Researcher: The surface this antibody Fv covers, on an archaeal CMP/dCMP-type deaminase domain-containing protein, takes in the N-terminal tail, the helix after it, and nearby loops and strands.

The target is: MKLLKLTEEDKKLIDAARNIITQNKIQNNKISCTVGAALISGNKTYKGINLQIETSAPTSICAEMAAIAQMVSSGAKMIRIIVAVRANSKTRWDVFQPCGACRHIISQFGNPWVIISRTGKARLSELYPMPVK

The starting Fv is: VH: DVQLQESGPSLVKPSQTLSLTCSVTGDSVARGFWSWIRKFPGNRLEYMGFVSVGGQAVYNPSLKSRISITRDTSKNQYYLDLNSVTTEDTATYYCANDELEYWGQGTLVTVSA VL: DIVLTQSPATLSVTPGNSVSLSCRASQSVLDDLHWYQQKSHESPRLLIKYADELESGIPSRFSGSGSGTDFTLSINSVETEDFGMYFCQQDFSYPYTFGGGTKLEIK

The two are predicted to dock like this:
């Protein structure tokens, strides 16, 4: 796997993903929003938060999908860099690698850098080498 | 339970090449990023550079072309070569993992005629 | 390069008292600022990562705060084992840099 060290731009994107979680105002036991995502398309940043629907997992939305939907709704079509984080406090967070479904969806918008840890990133094709076409 | 240990000569003459080895146990040098740091007399720390998973290295510009960081994944080791040393390169040299969580014990290298 | 300025250079304290150590960055490093302790003849030991995240195995009397350019390491009720050098380190922008250190010594 080809792994690159994070740049300043990447670290700013992680910060954006963390901050979307802290802006969440939903307070109930039926919806959980503990994963934030951020992506860059061109020079613009798009953000999303997950919606885990406790009564119906198939209706839940991952944070990456939410961020991608915002990107597409604004007319942008290619992801350059994407990250997701799970957080329950400022000191209890980590980079959240995309699941298989999210890897497939991300692949529809290029071969972006995916931040996979606090220190490293890889091309989506390293994570999803044999996509369904 | 990652452990790092530096080895190499403690005395190097000016103009020679300083060569150090870091032996890693509890993790694989083939993954992540692996660093060299040095501490000068007077407690000044300098980040020297790292080698990445692909074997490519990134160096502190202050060291320019004098520095080379390489690895041998079959021995689970990585290396520091510093060319054309002067007495100003006298320092304690440390190897460390990616997030500088785990450090070797450090090895003092004195550059003296 | 991002310069990290630590103050004071030396801090004398009686065990049981609390202290605060300052680190100031020449430009914003967000929260990519980490704190290390180094005792004589030992390797640096990571105390705090990402400004305020206590490293596993570090006593809870240590805490960190700040973001951007101004950071503080606090030691609540200093113990005799806490004396030594303290360094801040940034990994926001390459080359990564360390502060000049603060020596914590017994009064």
């Amino acid at each position: 796997m080809k792994l690159l060290k994070l740049t300043e731009e990447d670290k700013k994107l992680i910060d954006a993903a963390r901050n979307i979680i802290t802006q969440n105002k939903i307070q109930n036991n039926k919806i959980s929003c503990t994963v934030g995502a951020a992506l860059i398309s061109g020079n613009k940043t798009y953000k999303g938060i997950n919606l885990q629907i406790e009564t119906s997992a198939p209706t839940s939305i991952c944070a990456e999908m939410a961020a991608i939907a915002q990107m597409v709704s604004s007319g942008a079509k290619m992801i350059r860099i994407i990250v997701a984080v799970r957080a329950n406090s400022k000191t209890r967070w980590d980079v959240f690698q995309p699941c298989g479904a999210c890897r497939h969806i991300i692949s529809q918008f290029g071969n972006p850098w995916v931040i996979i840890s606090r220190t490293g990133k890889a091309r989506l094709s390293e994570l999803y080498p044999m996509p369904v076409k | 339970d990652v452990q790092l240990q530096e080895s190499g000569p403690s005395l190097v003459k000016p103009s020679q090449t300083l060569s150090l080895t870091c032996s890693v146990t509890g993790d694989s040098v083939a993954r992540g990023f692996w660093s060299w740091i040095r501490k000068f007399p007077g407690n000044r720390l300098e980040y020297m550079g790292f080698v990445s998973v692909g074997g490519q290295a990134v160096y502190n510009p202050s060291l320019k072309s004098r520095i080379s960081i390489t690895r041998d994944t079959s021995k689970n080791q990585y290396y520091l070569d510093l060319n054309s040393v002067t007495t100003e390169d006298t320092a304690t040299y440390y190897c460390a993992n990616d997030e500088l969580e785990y450090w070797g014990q450090g090895t003092l290298v004195t550059v003296s005629a | 390069d991002i310069v990290l300025t630590q103050s004071p250079a030396t801090l004398s304290v009686t065990p049981g008292n609390s202290v605060s150590l300052s680190c100031r960055a020449s430009q914003s490093v967000l929260d990519d600022l980490h704190w290390y302790q180094q005792k004589s003849h030992e390797s640096p030991r990571l105390l705090i990562k990402y400004a305020d995240e206590l490293e596993s195995g570090i006593p809870s009397r240590f805490s960190g705060s700040g973001s951007g350019t101004d950071f503080t390491l606090s030691i609540n009720s200093v113990e005799t084992e806490d004396f030594g050098m303290y360094f801040c380190q940034q990994d926001f922008s390459y080359p990564y840099t360390f502060g000049g250190g603060t020596k914590l010594e017994i009064k």

How should I read the comparisons?

Modeller: Each describes a shift in binding that is computed, as are the structures, rather than measured. Every mutant is compared with the reference, the best design so far. Numbering is sequential along each chain; antibody residues are marked heavy or light, and the others are the target's.

Researcher: Light S93, in CDR-L3, touches and hydrogen-bonds to E8. What does light S93F do?

Modeller: Predicted affinity falls sharply, and no reliable pose emerges. Phenylalanine cannot form that side-chain hydrogen bond and may be too bulky beside the helix.

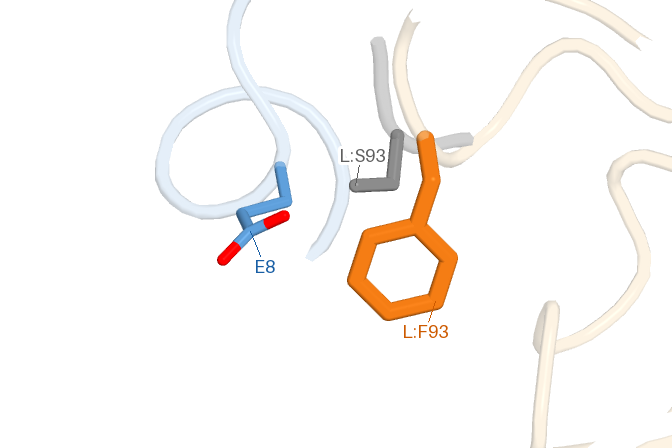
Light S93F beside E8, with the old side chain gray, the new one orange and target residues blue. Throughout, dashed lines are the polar contacts of just the one model drawn; the text counts only contacts that most of the models share.

Researcher: Light D91 holds K11 by a salt bridge and a backbone hydrogen bond. What about light D91Y?

Modeller: The modelled interaction gets much weaker, with no dependable placement. The ring may crowd the site, though lost charge could also contribute.

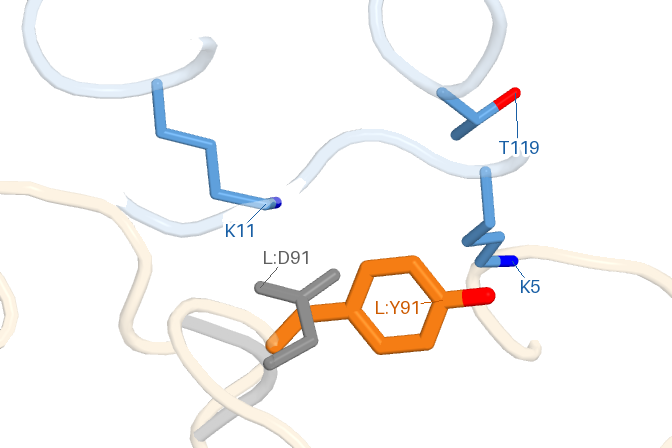
Light D91Y laid onto the earlier pose, with K5, K11 and T119.

Researcher: Heavy V53, in CDR-H2, rests against L3. How does heavy V53D fare?

Modeller: Predicted affinity rises, and this mutant becomes the reference. The aspartate still touches L3, so contacts don't explain the gain. An acid may suit the positively charged N-terminal tail.

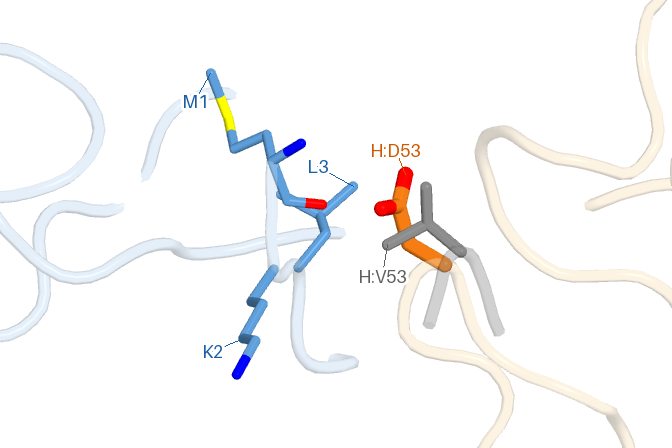
Heavy V53D with M1, K2 and L3.

Researcher: Light Y96, in CDR-L3, lies against K5. And light Y96E?

Modeller: That swap weakens the modelled interaction. The Fv sits differently, with the glutamate touching and hydrogen-bonding to T91 and forming a salt bridge with R92. The ring probably helps maintain the original orientation.

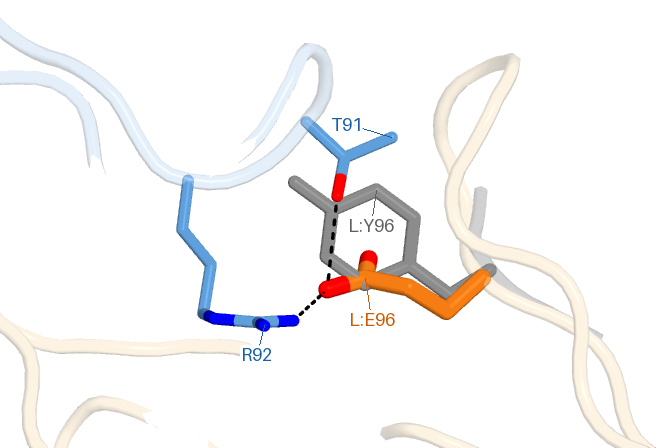
Light Y96E with T91 and R92, the old binder laid onto the new pose.

Researcher: Heavy D53 now touches L3. What happens with heavy D53I?

Modeller: Predicted affinity falls, so aspartate stays. Isoleucine also contacts L3, as valine does, which suggests that charge or polarity matters more here than hydrophobic bulk.

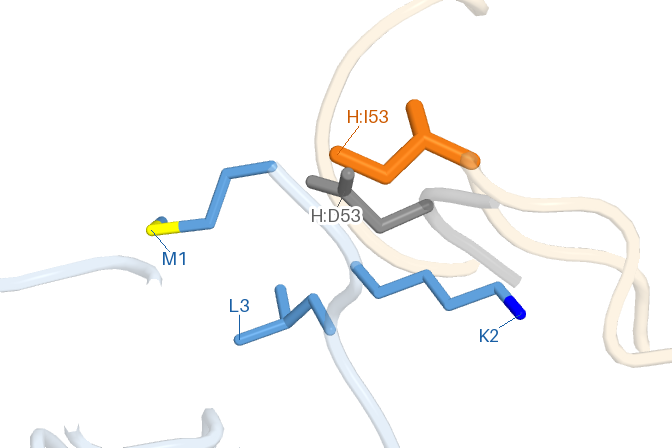
Heavy D53I with M1, K2 and L3.

Researcher: Light F92, in CDR-L3, lies across E8, K11 and K12. What of light F92E?

Modeller: There is a large drop in predicted affinity, and the pose is uncertain. An acid could pair with the lysines, but apparently cannot replace a broad ring against their aliphatic stems.

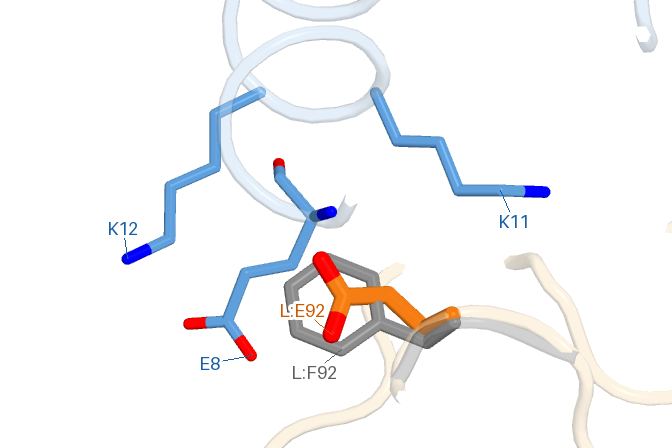
Light F92E overlaid on the earlier pose, with E8, K11 and K12.

Researcher: Heavy D98, in CDR-H3, forms a salt bridge with K5 and touches and hydrogen-bonds to T119. What does heavy D98F give?

Modeller: A far weaker modelled interaction, without a trustworthy pose. Phenylalanine's side chain can supply neither polar bond, which is the likely cause.

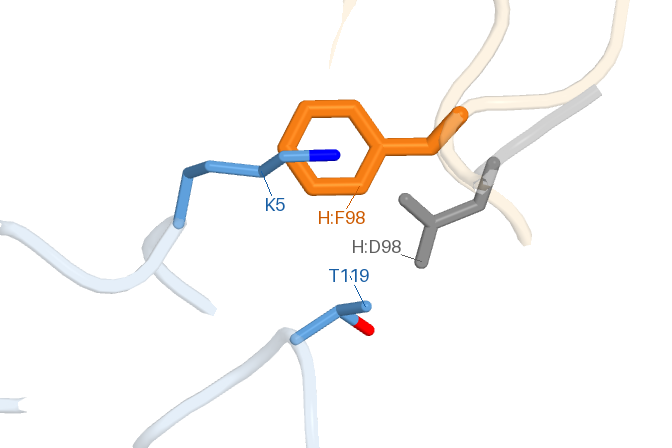
Heavy D98F overlaid on the earlier pose, with K5 and T119.

Researcher: Back at light F92, over E8, K11 and K12, how does light F92K compare?

Modeller: Predicted affinity falls steeply, leaving the placement unresolved. The target's lysines may repel it, but since both charges fare badly, losing the ring is the simpler explanation.

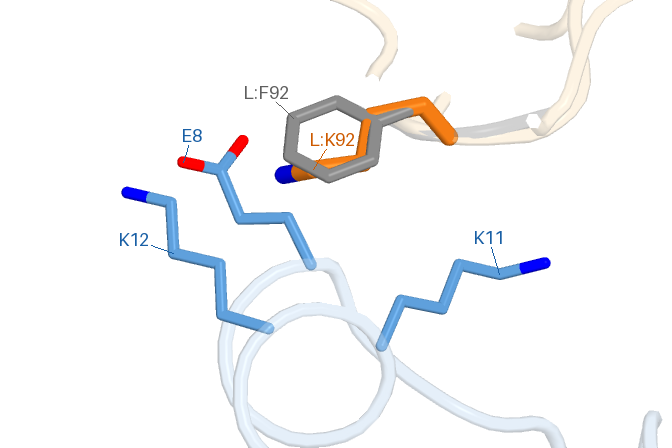
Light F92K placed on the earlier pose, with E8, K11 and K12.

Researcher: Heavy F33, in CDR-H1, nestles among L3, L4, K5, T119 and G120. What about heavy F33P?

Modeller: The modelled interaction weakens greatly, and the Fv has no clear position. Proline removes a ring spanning two target segments and may also distort the antibody's backbone.

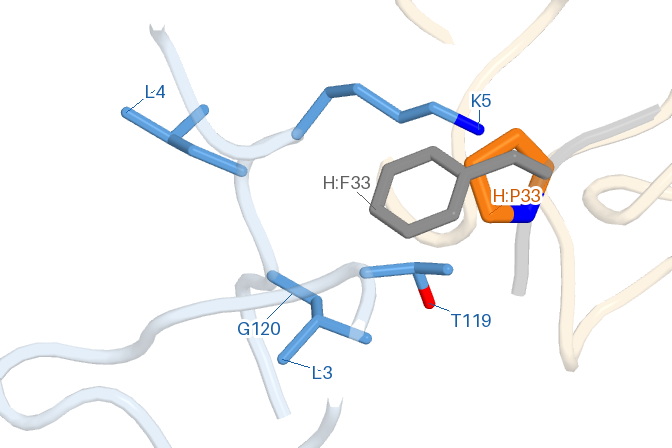
Heavy F33P placed on the earlier pose, with L3, L4, K5, T119 and G120.

Researcher: And heavy D98L, replacing the aspartate bonded to K5 and T119?

Modeller: Predicted affinity is much lower, with no reliable structure. Leucine is closer to aspartate in size than phenylalanine is, pointing to the missing carboxylate more than to crowding.

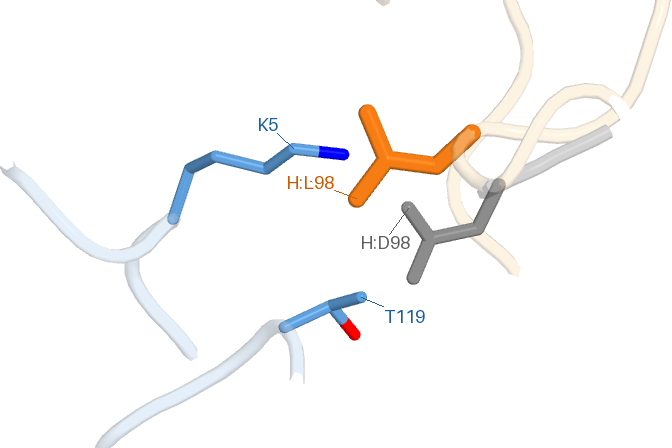
Heavy D98L laid onto the earlier pose, with K5 and T119.

Researcher: Light Y96 still lies against K5. What does light Y96I do?

Modeller: It makes the modelled interaction far weaker and the pose doubtful. Hydrophobicity alone seems insufficient; tyrosine's flat face or reach may be what suits K5.

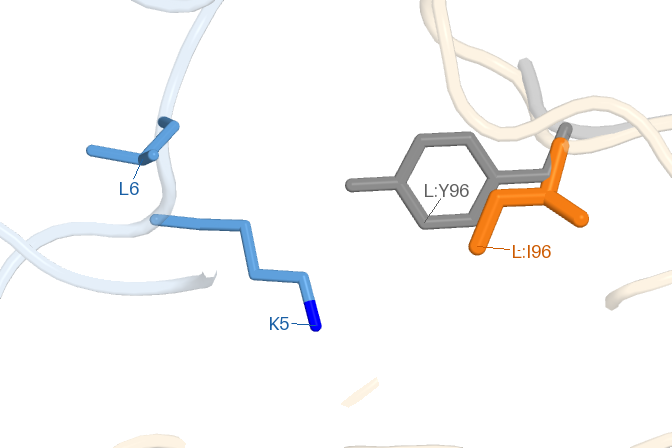
Light Y96I laid onto the earlier pose, with K5 and L6.

Researcher: Light D32, in CDR-L1, touches K11 and forms a salt bridge with it. How about light D32F?

Modeller: The modelled interaction gets stronger, and the swap joins heavy V53D in the reference. The ring rests on K11, light F92 gains a backbone hydrogen bond to K11, and light Y50 now touches W93. Light D91 also loses its salt bridge, so packing around K11 may be worth more than pairing its charge.

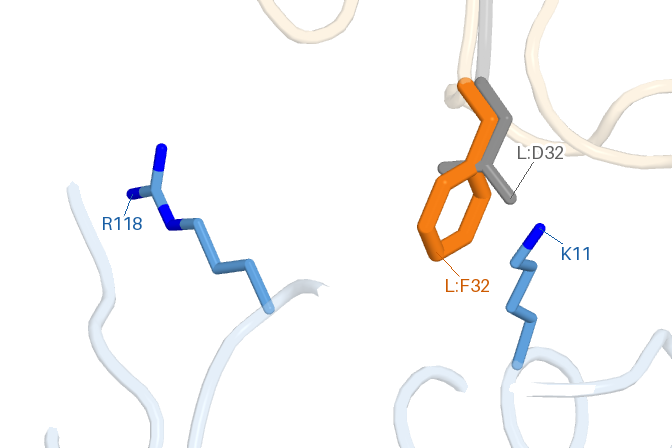
Light D32F with K11 and R118.

Researcher: Heavy D98 bonds to K5 and T119. What if it is lengthened, as heavy D98E?

Modeller: Predicted affinity falls a long way. Glutamate keeps the contact and hydrogen bond with T119 but loses the K5 salt bridge. A close approach between the positive charges of light K49 and R118 also disappears, evidently without compensating. The acid's exact reach seems critical.

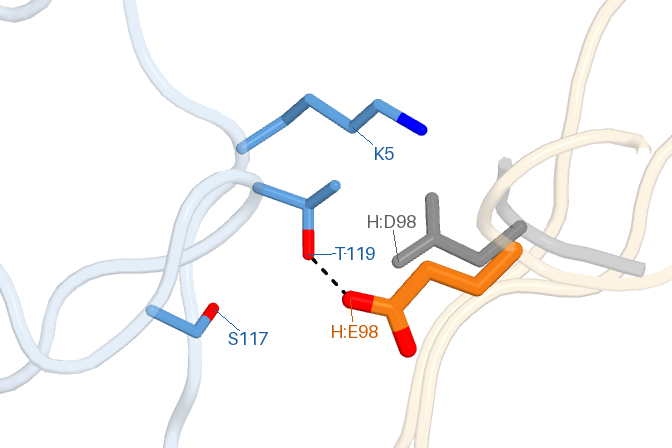
Heavy D98E with K5, S117 and T119.

Researcher: Light D52, in CDR-L2, only grazes T91 in the reference. What comes of light D52P?

Modeller: A rise in predicted affinity, so this swap is carried forward too. Proline settles against T91, and light E53 gains contact with R92. Its rigid ring may steady the loop in a shape that fits.

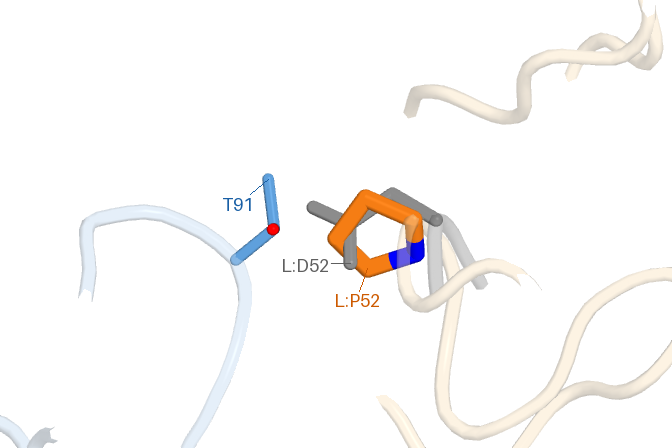
Light D52P beside T91.

Researcher: Nearby, light L54 just brushes R92. And light L54F?

Modeller: The modelled interaction gets weaker. The phenylalanine finds no consistent target contact, while heavy E99 gains one with R118. These changes don't readily explain the loss.

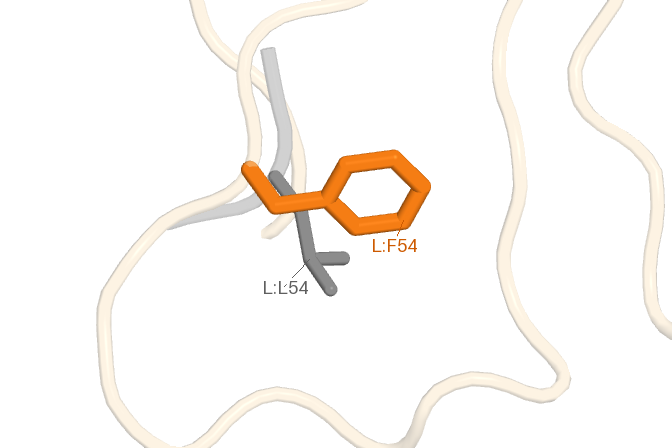
Light L54F, with no target residue close enough to draw.

Researcher: Heavy F33 now touches L3, L4, K5 and G120. What does heavy F33Y do?

Modeller: Predicted affinity drops sharply, and no convincing pose remains. Only a hydroxyl is added, suggesting a site too snug or too nonpolar to accept it.

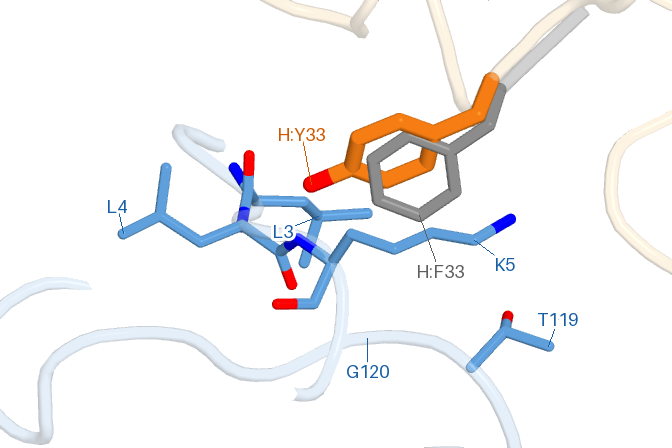
Heavy F33Y overlaid on the earlier pose, with L3, L4, K5, T119 and G120.

Researcher: What about heavy D98G, removing the side chain that meets K5 and T119?

Modeller: The modelled interaction is much weaker. Glycine makes a backbone hydrogen bond to K5, but the salt bridge and T119 contacts go, and light E53 leaves R92. As with the other swaps here, losing a well-placed carboxylate is the probable cause.

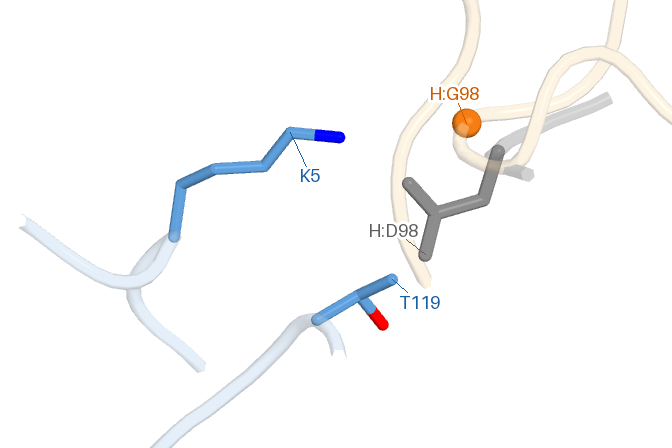
Heavy D98G with K5 and T119.

Researcher: Which design comes out best overall?

Modeller: The one carrying heavy V53D, light D32F and light D52P. Its predicted affinity is far above the starting design's, and its interface is modelled with confidence.

Its sequence is: VH: DVQLQESGPSLVKPSQTLSLTCSVTGDSVARGFWSWIRKFPGNRLEYMGFVSDGGQAVYNPSLKSRISITRDTSKNQYYLDLNSVTTEDTATYYCANDELEYWGQGTLVTVSA VL: DIVLTQSPATLSVTPGNSVSLSCRASQSVLDFLHWYQQKSHESPRLLIKYAPELESGIPSRFSGSGSGTDFTLSINSVETEDFGMYFCQQDFSYPYTFGGGTKLEIK

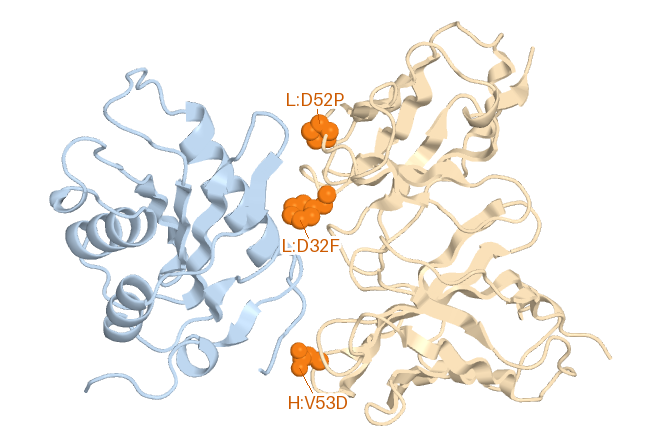
The whole final complex, with the target pale blue, the binder pale orange and the side chains that differ from the start as orange spheres.

Researcher: So what does this target want from a binder?

Modeller: The predictions favor a precise grip around K5: phenylalanine at heavy 33, tyrosine at light 96, and aspartate at heavy 98 linking K5 to T119. Along the helix, they favor phenylalanines at light 32 and light 92 against K11, with aspartate kept at light 91 and serine at light 93 bonding to E8. They also prefer aspartate at heavy 53 by the tail and proline at light 52 against T91. The acids at light 31 and light 53 pair with R18 and R118, though no mutant tests them.

The predictions argue against aromatic swaps at light 54, 91 and 93, against trading the rings at light 92 and 96 for charges merely because lysines are nearby, and against even conservative changes at heavy 33 and 98.